# Exploring a minibinder interface, one side chain at a time

Our target is an amine oxidase domain-containing protein, or possibly just one domain of it.

Here is its sequence: MWERIDYKGFEIWVLPILAYGPPTPDTPYHYNGYVCRPGADLRHAGQRTQFYELGNVFDTEAKALDAAYHAGRDLVDKLIEKG

We start from this 77-residue minibinder: DNYAILVEDKDGNPYLVYLTIDPDTGKVTVTPGYDIRIRVEATPKDDGSYDFIAYLSPADEPDKEEQIKVVGAKKLN

Backbone model:
Amino acid sequence: MWERIDYKGFEIWVLPILAYGPPTPDTPYHYNGYVCRPGADLRHAGQRTQFYELGNVFDTEAKALDAAYHAGRDLVDKLIEKG
Amino acid sequence: DNYAILVEDKDGNPYLVYLTIDPDTGKVTVTPGYDIRIRVEATPKDDGSYDFIAYLSPADEPDKEEQIKVVGAKKLN
């Protein structure tokens, strides 16, 4: 289930994802996320910046969400710094 | 060689896929899913990396494959 927060005028959308295949109690979580302006259509790649980290795994949904929010806030900060 | 790839179907649903590539044969092995099947082809490049092409089908209709977007890939240690 996608979750959203607002941060410094951006929307941060995060989704915890399980690896493809039969889920087990030991199946690790990853995350996928987007940063966008309010009102963006996330189905259009030009209206969002995607973020993920394939090298990190998480043993719970909550840990994946926490890491995703941190990564999203960091991305927003970098976008503002560039701008 | 073990990889993690992130793919998206035509509706934007993400899937995180673990796969293994046999360096001698190029055979790609992906763990089967329940409701959907994801099949991945890996094409070696001159620099030792791979280009990936991913396909999605209903698990009970494997002949109905559609190509899906590969968002990113990372070799696992």

The site spans target strands carrying L15, I17, H30, N32, Y34 and Q50. Loops supply the rest, notably the stretch from A19 to P23, which includes Y20, and another bearing Y52 and L54.

All the structures and binding outcomes here are computational estimates, and none has been measured. We compare each mutant with the parent sequence, meaning the best design so far, and carry an edit forward only if it improves on that parent.

## 1. L to M at position 16

Binder L16, on strand 2, rests against target A19 and H30 and shares a backbone hydrogen bond with Y20. Methionine is predicted to be tolerated. It keeps those contacts and reaches target L54, without evident benefit, so leucine stays.

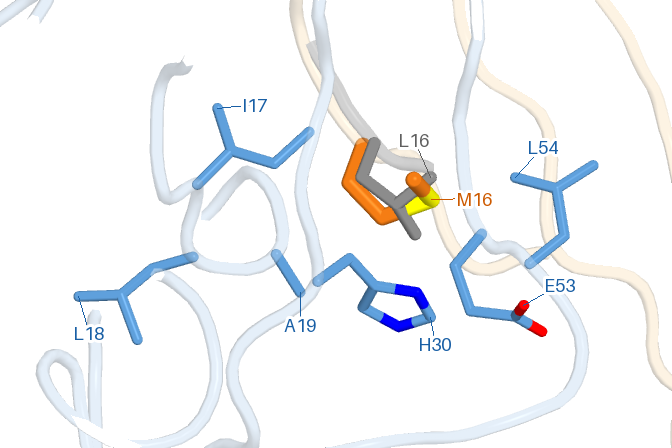
L to M at position 16, with the old side chain gray, the new one orange, and target residues including A19, H30 and L54 blue. These views use one predicted model apiece and draw its polar contacts as dashes; the text follows the consensus of the predictions, so the two can differ.

## 2. E to D at position 8

On strand 1, binder E8 hydrogen-bonds to target Y34 and Q50. With aspartate, predicted affinity is essentially unchanged. The shorter acid forms a salt bridge with target R48 instead, while the backbone of binder G12 bonds to target Y34. The gains and losses probably cancel.

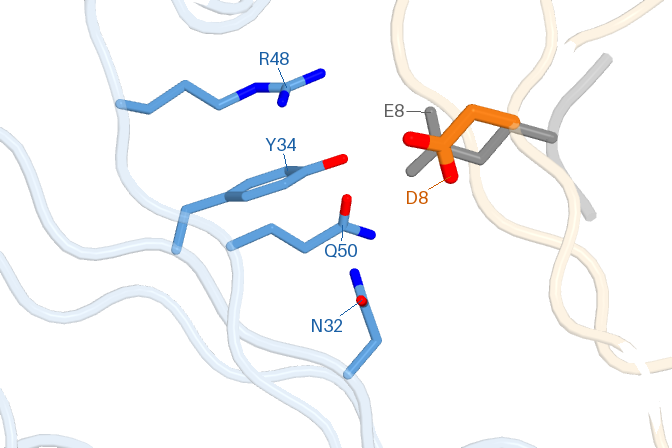
E to D at position 8, with target Y34, R48 and Q50.

## 3. Y to W at position 34

The binder's own Y34 sits in a loop against target P22 and P23. Tryptophan is comparable by the score. It retains only P22, and several binder contacts with target Y20 disappear, perhaps offset by new packing elsewhere on target W2 and L18.

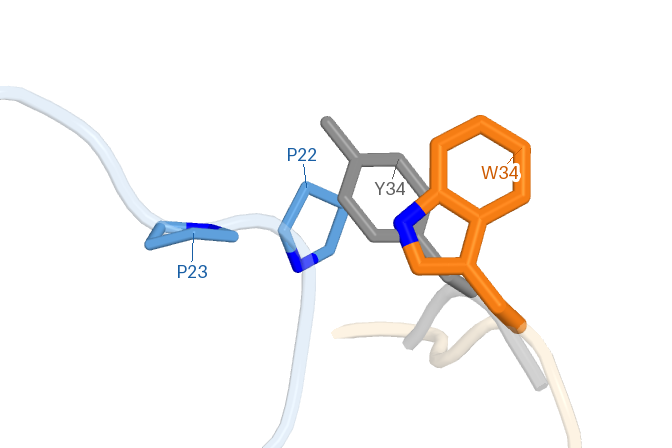
Y to W at position 34, with target P22 and P23.

## 4. L to V at position 16

We return to binder L16, lying against target A19 and H30. Valine is predicted to improve binding, and it enters the parent sequence. It keeps the backbone bond to target Y20 and touches I17, H30 and L54, while binder L6 also reaches L54. Its compact, beta-branched shape suits a strand and may let the surfaces settle together.

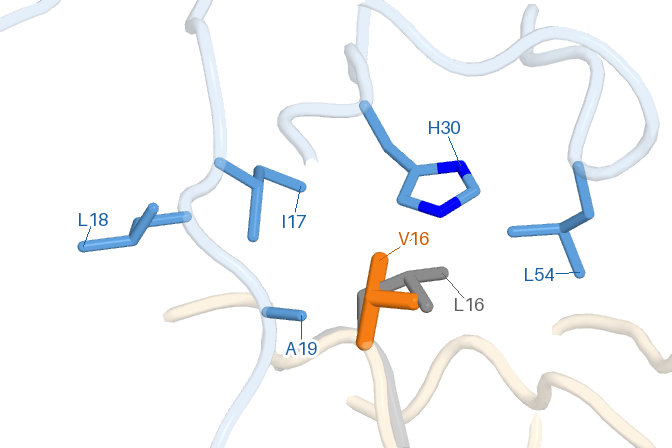
L to V at position 16, with target I17, A19, H30 and L54.

## 5. T to Y at position 31

Binder loop residue T31 only grazes target Y20, G21 and P22. Predicted affinity decreases with tyrosine. The ring meets P22, but binder V71 loses its backbone hydrogen bond to target Y52, suggesting that local packing comes at a cost elsewhere.

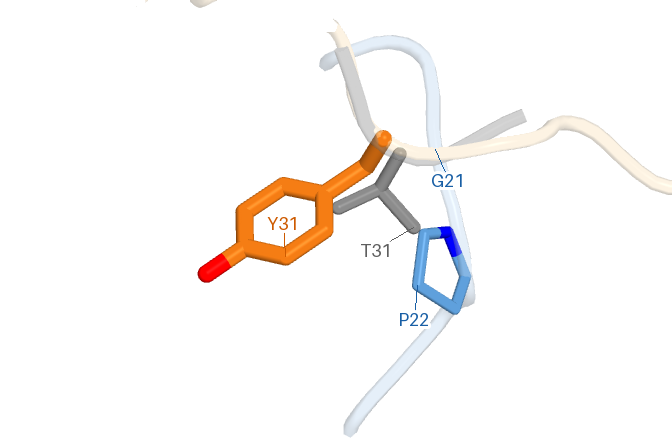
T to Y at position 31, with target G21 and P22.

## 6. P to N at position 32

Next door, binder P32 also skims target Y20, G21 and P22. Asparagine leaves predicted affinity about where it was. It leans on Y20, and binder A4 meets target L54, which may balance the loss of the bond between binder V71 and target Y52.

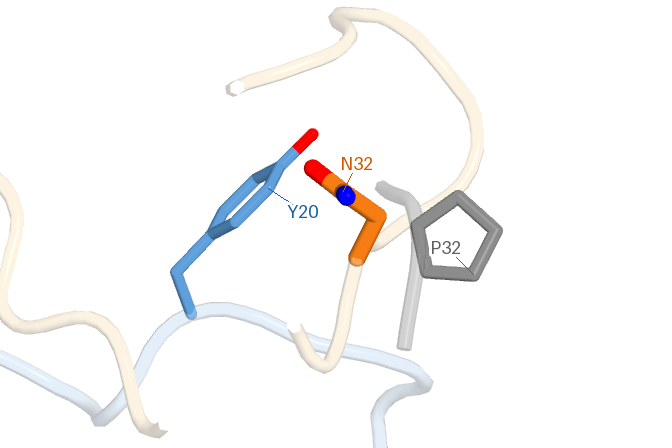
P to N at position 32, with target Y20.

## 7. I to N at position 38

On strand 4, binder I38 holds target Y20 through packing and a backbone hydrogen bond. The edit is predicted to be damaging. Asparagine still touches Y20, but the bond goes, and binder V16 loses target I17 and L54. A small polar group is probably a poor partner for this ring.

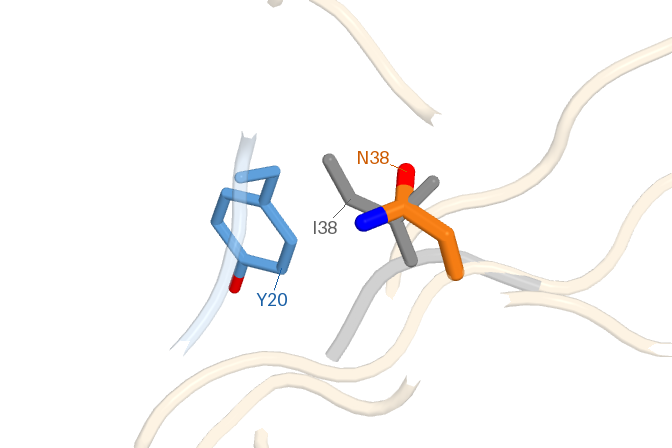
I to N at position 38, with target Y20.

## 8. I to Q at position 38

Now a longer amide replaces binder I38 beside target Y20. This mutant is inferior by the score. Glutamine reaches the ring, but the backbone bonds from binder positions 33 and 38 to Y20 are lost. Extra length apparently cannot replace hydrophobic character.

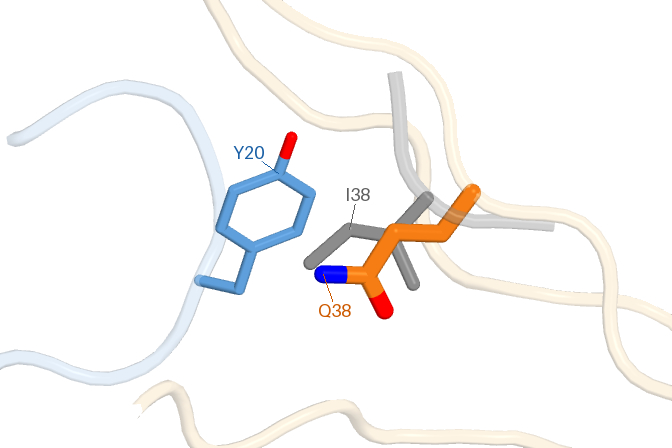
I to Q at position 38, with target Y20.

## 9. Y to E at position 18

Binder Y18, on strand 2, covers target A19, P28 and H30 and hydrogen-bonds to that histidine. Glutamate is predicted to impair binding. It preserves the bond and the A19 contact but gives up packing against P28 and H30, so the ring's broad surface likely matters.

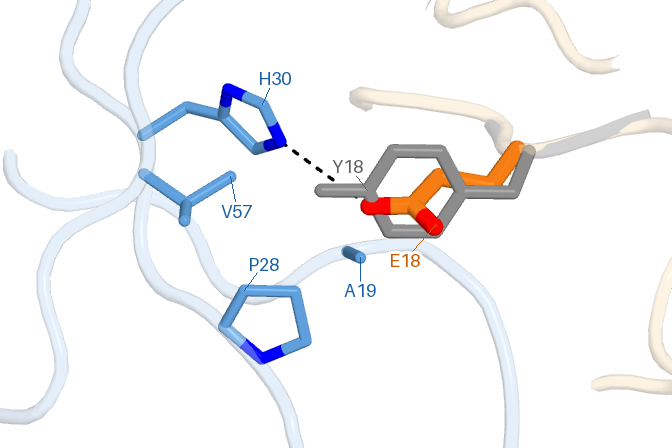
Y to E at position 18, with target A19, P28 and H30.

## 10. L to W at position 6

Over on strand 1, binder L6 nestles against target Y52 and L54. With tryptophan, predicted affinity decreases sharply. The ring adds target I17 and N32, while binder E8 loses its bond to target Q50. We may be seeing crowding, a reminder that more contact need not mean a better fit.

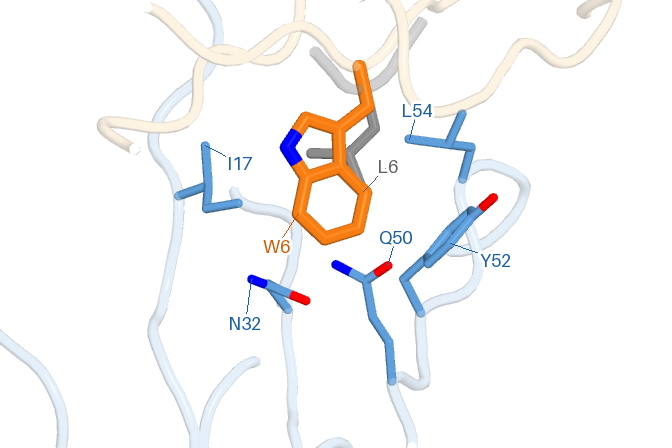
L to W at position 6, with target I17, N32, Q50, Y52 and L54.

## 11. G to M at position 72

Binder G72, on strand 6, hardly reaches target Y52 and L54. The methionine mutant is inferior by the score. It contacts both, but neighbouring V71 loses its backbone bond to target Y52. Glycine may allow a close approach that a long side chain disturbs.

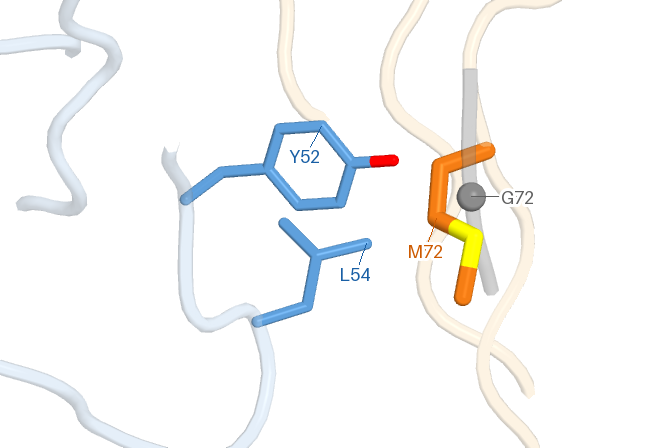
G to M at position 72, with target Y52 and L54.

## 12. I to F at position 38

What about an aromatic ring where binder I38 meets target Y20? Phenylalanine is predicted to be tolerated, and the parent keeps isoleucine. The new ring lies against Y20, as does binder Y15, although the backbone bond and several nearby contacts vanish. Hydrophobic bulk seems to compensate.

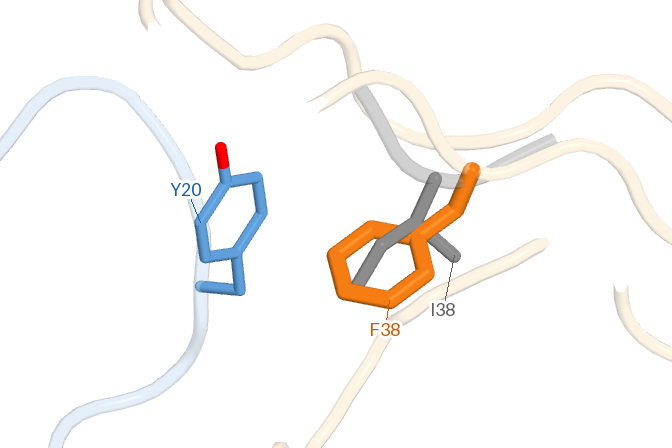
I to F at position 38, with target Y20.

## 13. P to K at position 32

We revisit binder P32, at the fringe of target Y20, G21 and P22. Lysine is predicted to be damaging. It scarcely engages the target, and binder Y18 loses target P28, while V30's packing and I38's backbone bond to target Y20 disappear. The edit may shift the binder while offering nothing in return.

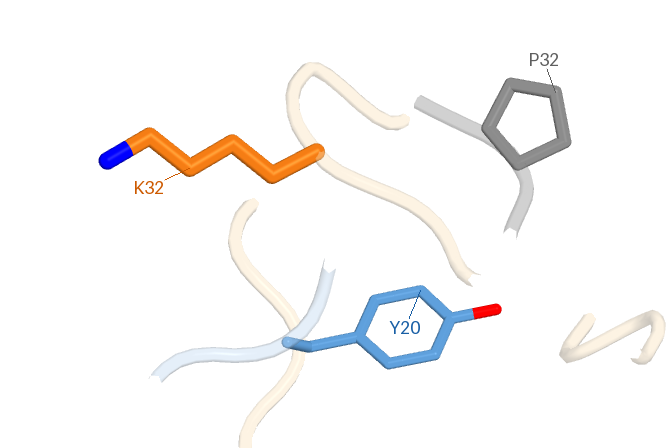
P to K at position 32, with target Y20 and the old binder overlaid on the new pose.

## 14. K to L at position 74

On strand 6, binder K74 lies along target L54 and G55. Predicted affinity increases with leucine, which joins V16 in the parent sequence. The new side chain contacts only L54, plausibly giving that nonpolar residue a better-matched partner with no charge to keep hydrated.

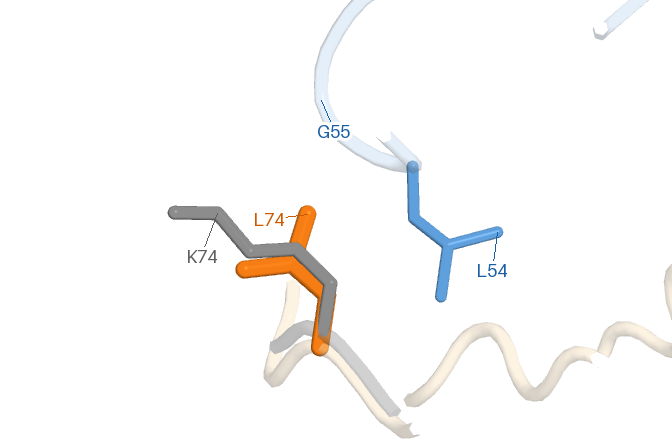
K to L at position 74, with target L54 and G55.

## 15. V to L at position 17

Binder V17, on strand 2, sits against target Y20. Leucine is predicted to impair binding. It still touches Y20, but binder T31 loses the packing it makes with target P22 in the current parent. The larger side chain may nudge this target loop aside.

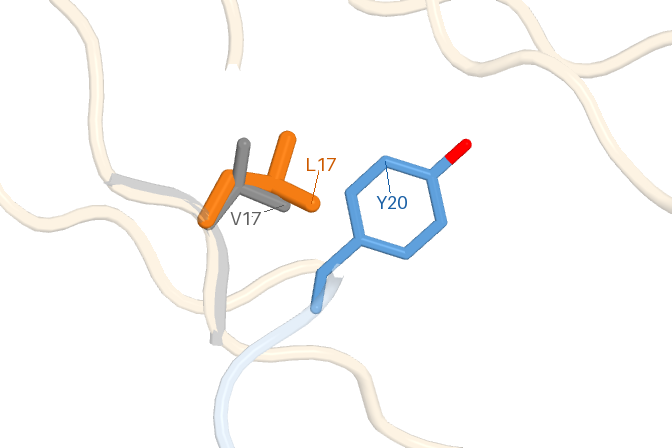
V to L at position 17, with target Y20.

## 16. L to T at position 6

Here threonine replaces binder L6, the partner of target Y52 and L54. The mutant is far inferior by the score. No reliable bound arrangement emerges, so we cannot describe its contacts. Threonine is presumably too short and polar for this patch.

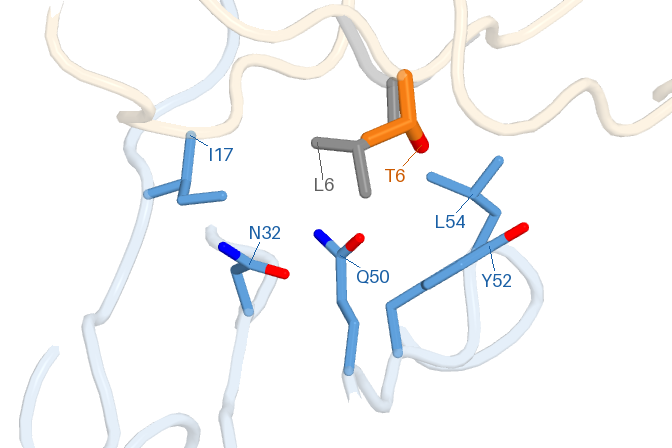
L to T at position 6, overlaid on the earlier design's pose, with target residues including Y52 and L54.

## 17. V to I at position 17

Back at binder V17, against target Y20, isoleucine keeps the beta branch and adds a carbon. Predicted affinity decreases. The contacts are unchanged and do not explain why, though the leucine result also hints at limited room.

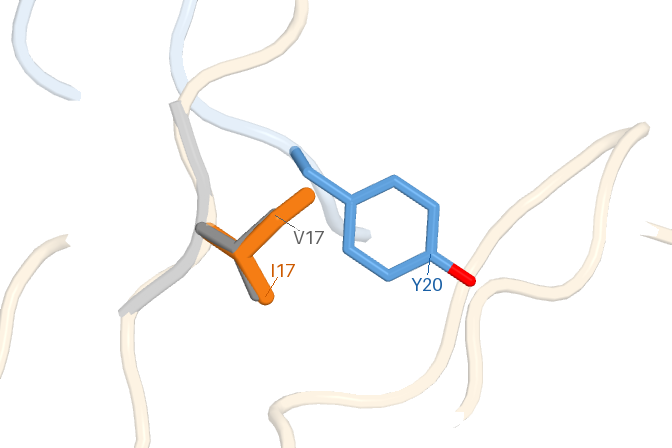
V to I at position 17, with target Y20.

## 18. I to A at position 38

Alanine now takes the place of binder I38, which packs against and hydrogen-bonds to target Y20. The edit is predicted to be severely damaging. Both interactions persist, yet binder Y18, V30 and T31 lose their packing on target H30, Y20 and P22, respectively. Set beside phenylalanine, this suggests that nonpolar volume counts for more here than the backbone bond.

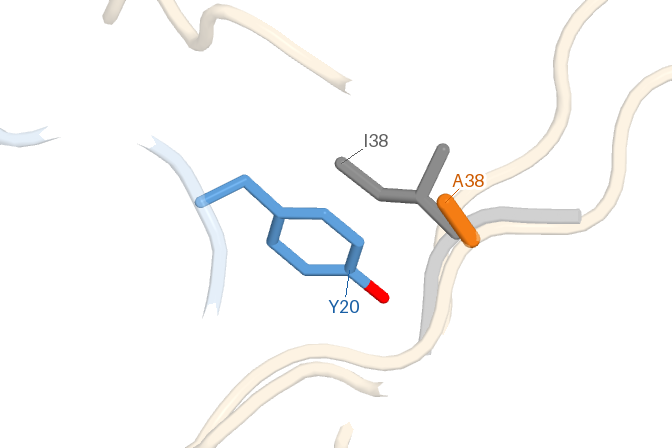
I to A at position 38, with target Y20.

## 19. A to V at position 4

Binder A4, on strand 1, just brushes target L54. Valine is predicted to be advantageous, and we carry it forward. It now rests against L54, probably filling a small gap with a hydrophobic side chain well suited to a strand.

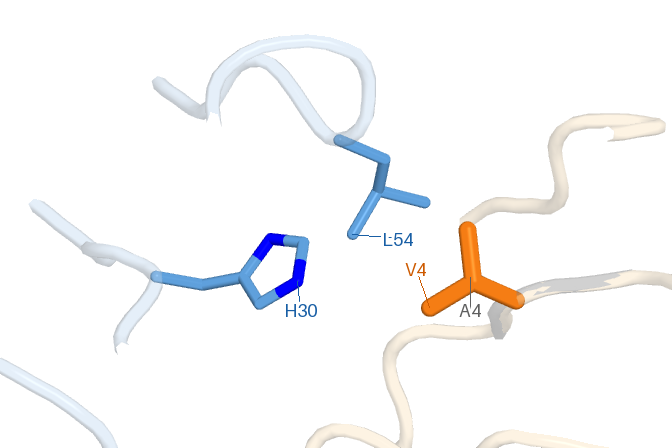
A to V at position 4, with target H30 and L54.

## What this target wants from a binder

The best design overall has this sequence: DNYVILVEDKDGNPYVVYLTIDPDTGKVTVTPGYDIRIRVEATPKDDGSYDFIAYLSPADEPDKEEQIKVVGALKLN

It combines A to V at position 4, L to V at position 16 and K to L at position 74. It is far superior to the start by the score, and its interface is modelled with confidence.

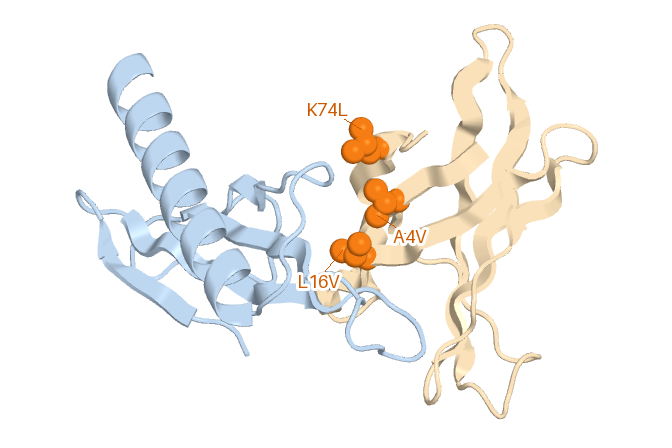
The whole final complex, with the target pale blue, the binder pale orange, and side chains that differ from the start as orange spheres.

So what do the predictions favor? First, they favor moderately sized aliphatic side chains around target L54: valine at binder positions 4 and 16, and leucine at 6 and 74. Every retained edit touches that residue.

Second, they favor a snug nonpolar setting for target Y20, with valine at binder position 17 and a substantial hydrophobic residue, isoleucine or phenylalanine, at 38. In the best design, the backbones of binder V16, G33, I36 and I38 also hydrogen-bond to Y20. Nearby, the predictions prefer tyrosine to glutamate at binder position 18, against target P28 and H30, while position 8 accepts either acid and position 34 either tyrosine or tryptophan.

Finally, the predictions argue against very bulky or small polar residues at binder position 6, small or polar ones at 38, and enlarging position 17. They also disfavor tyrosine at 31, lysine at 32 and methionine at 72. An added contact seems to help only when the surrounding interface can accommodate it.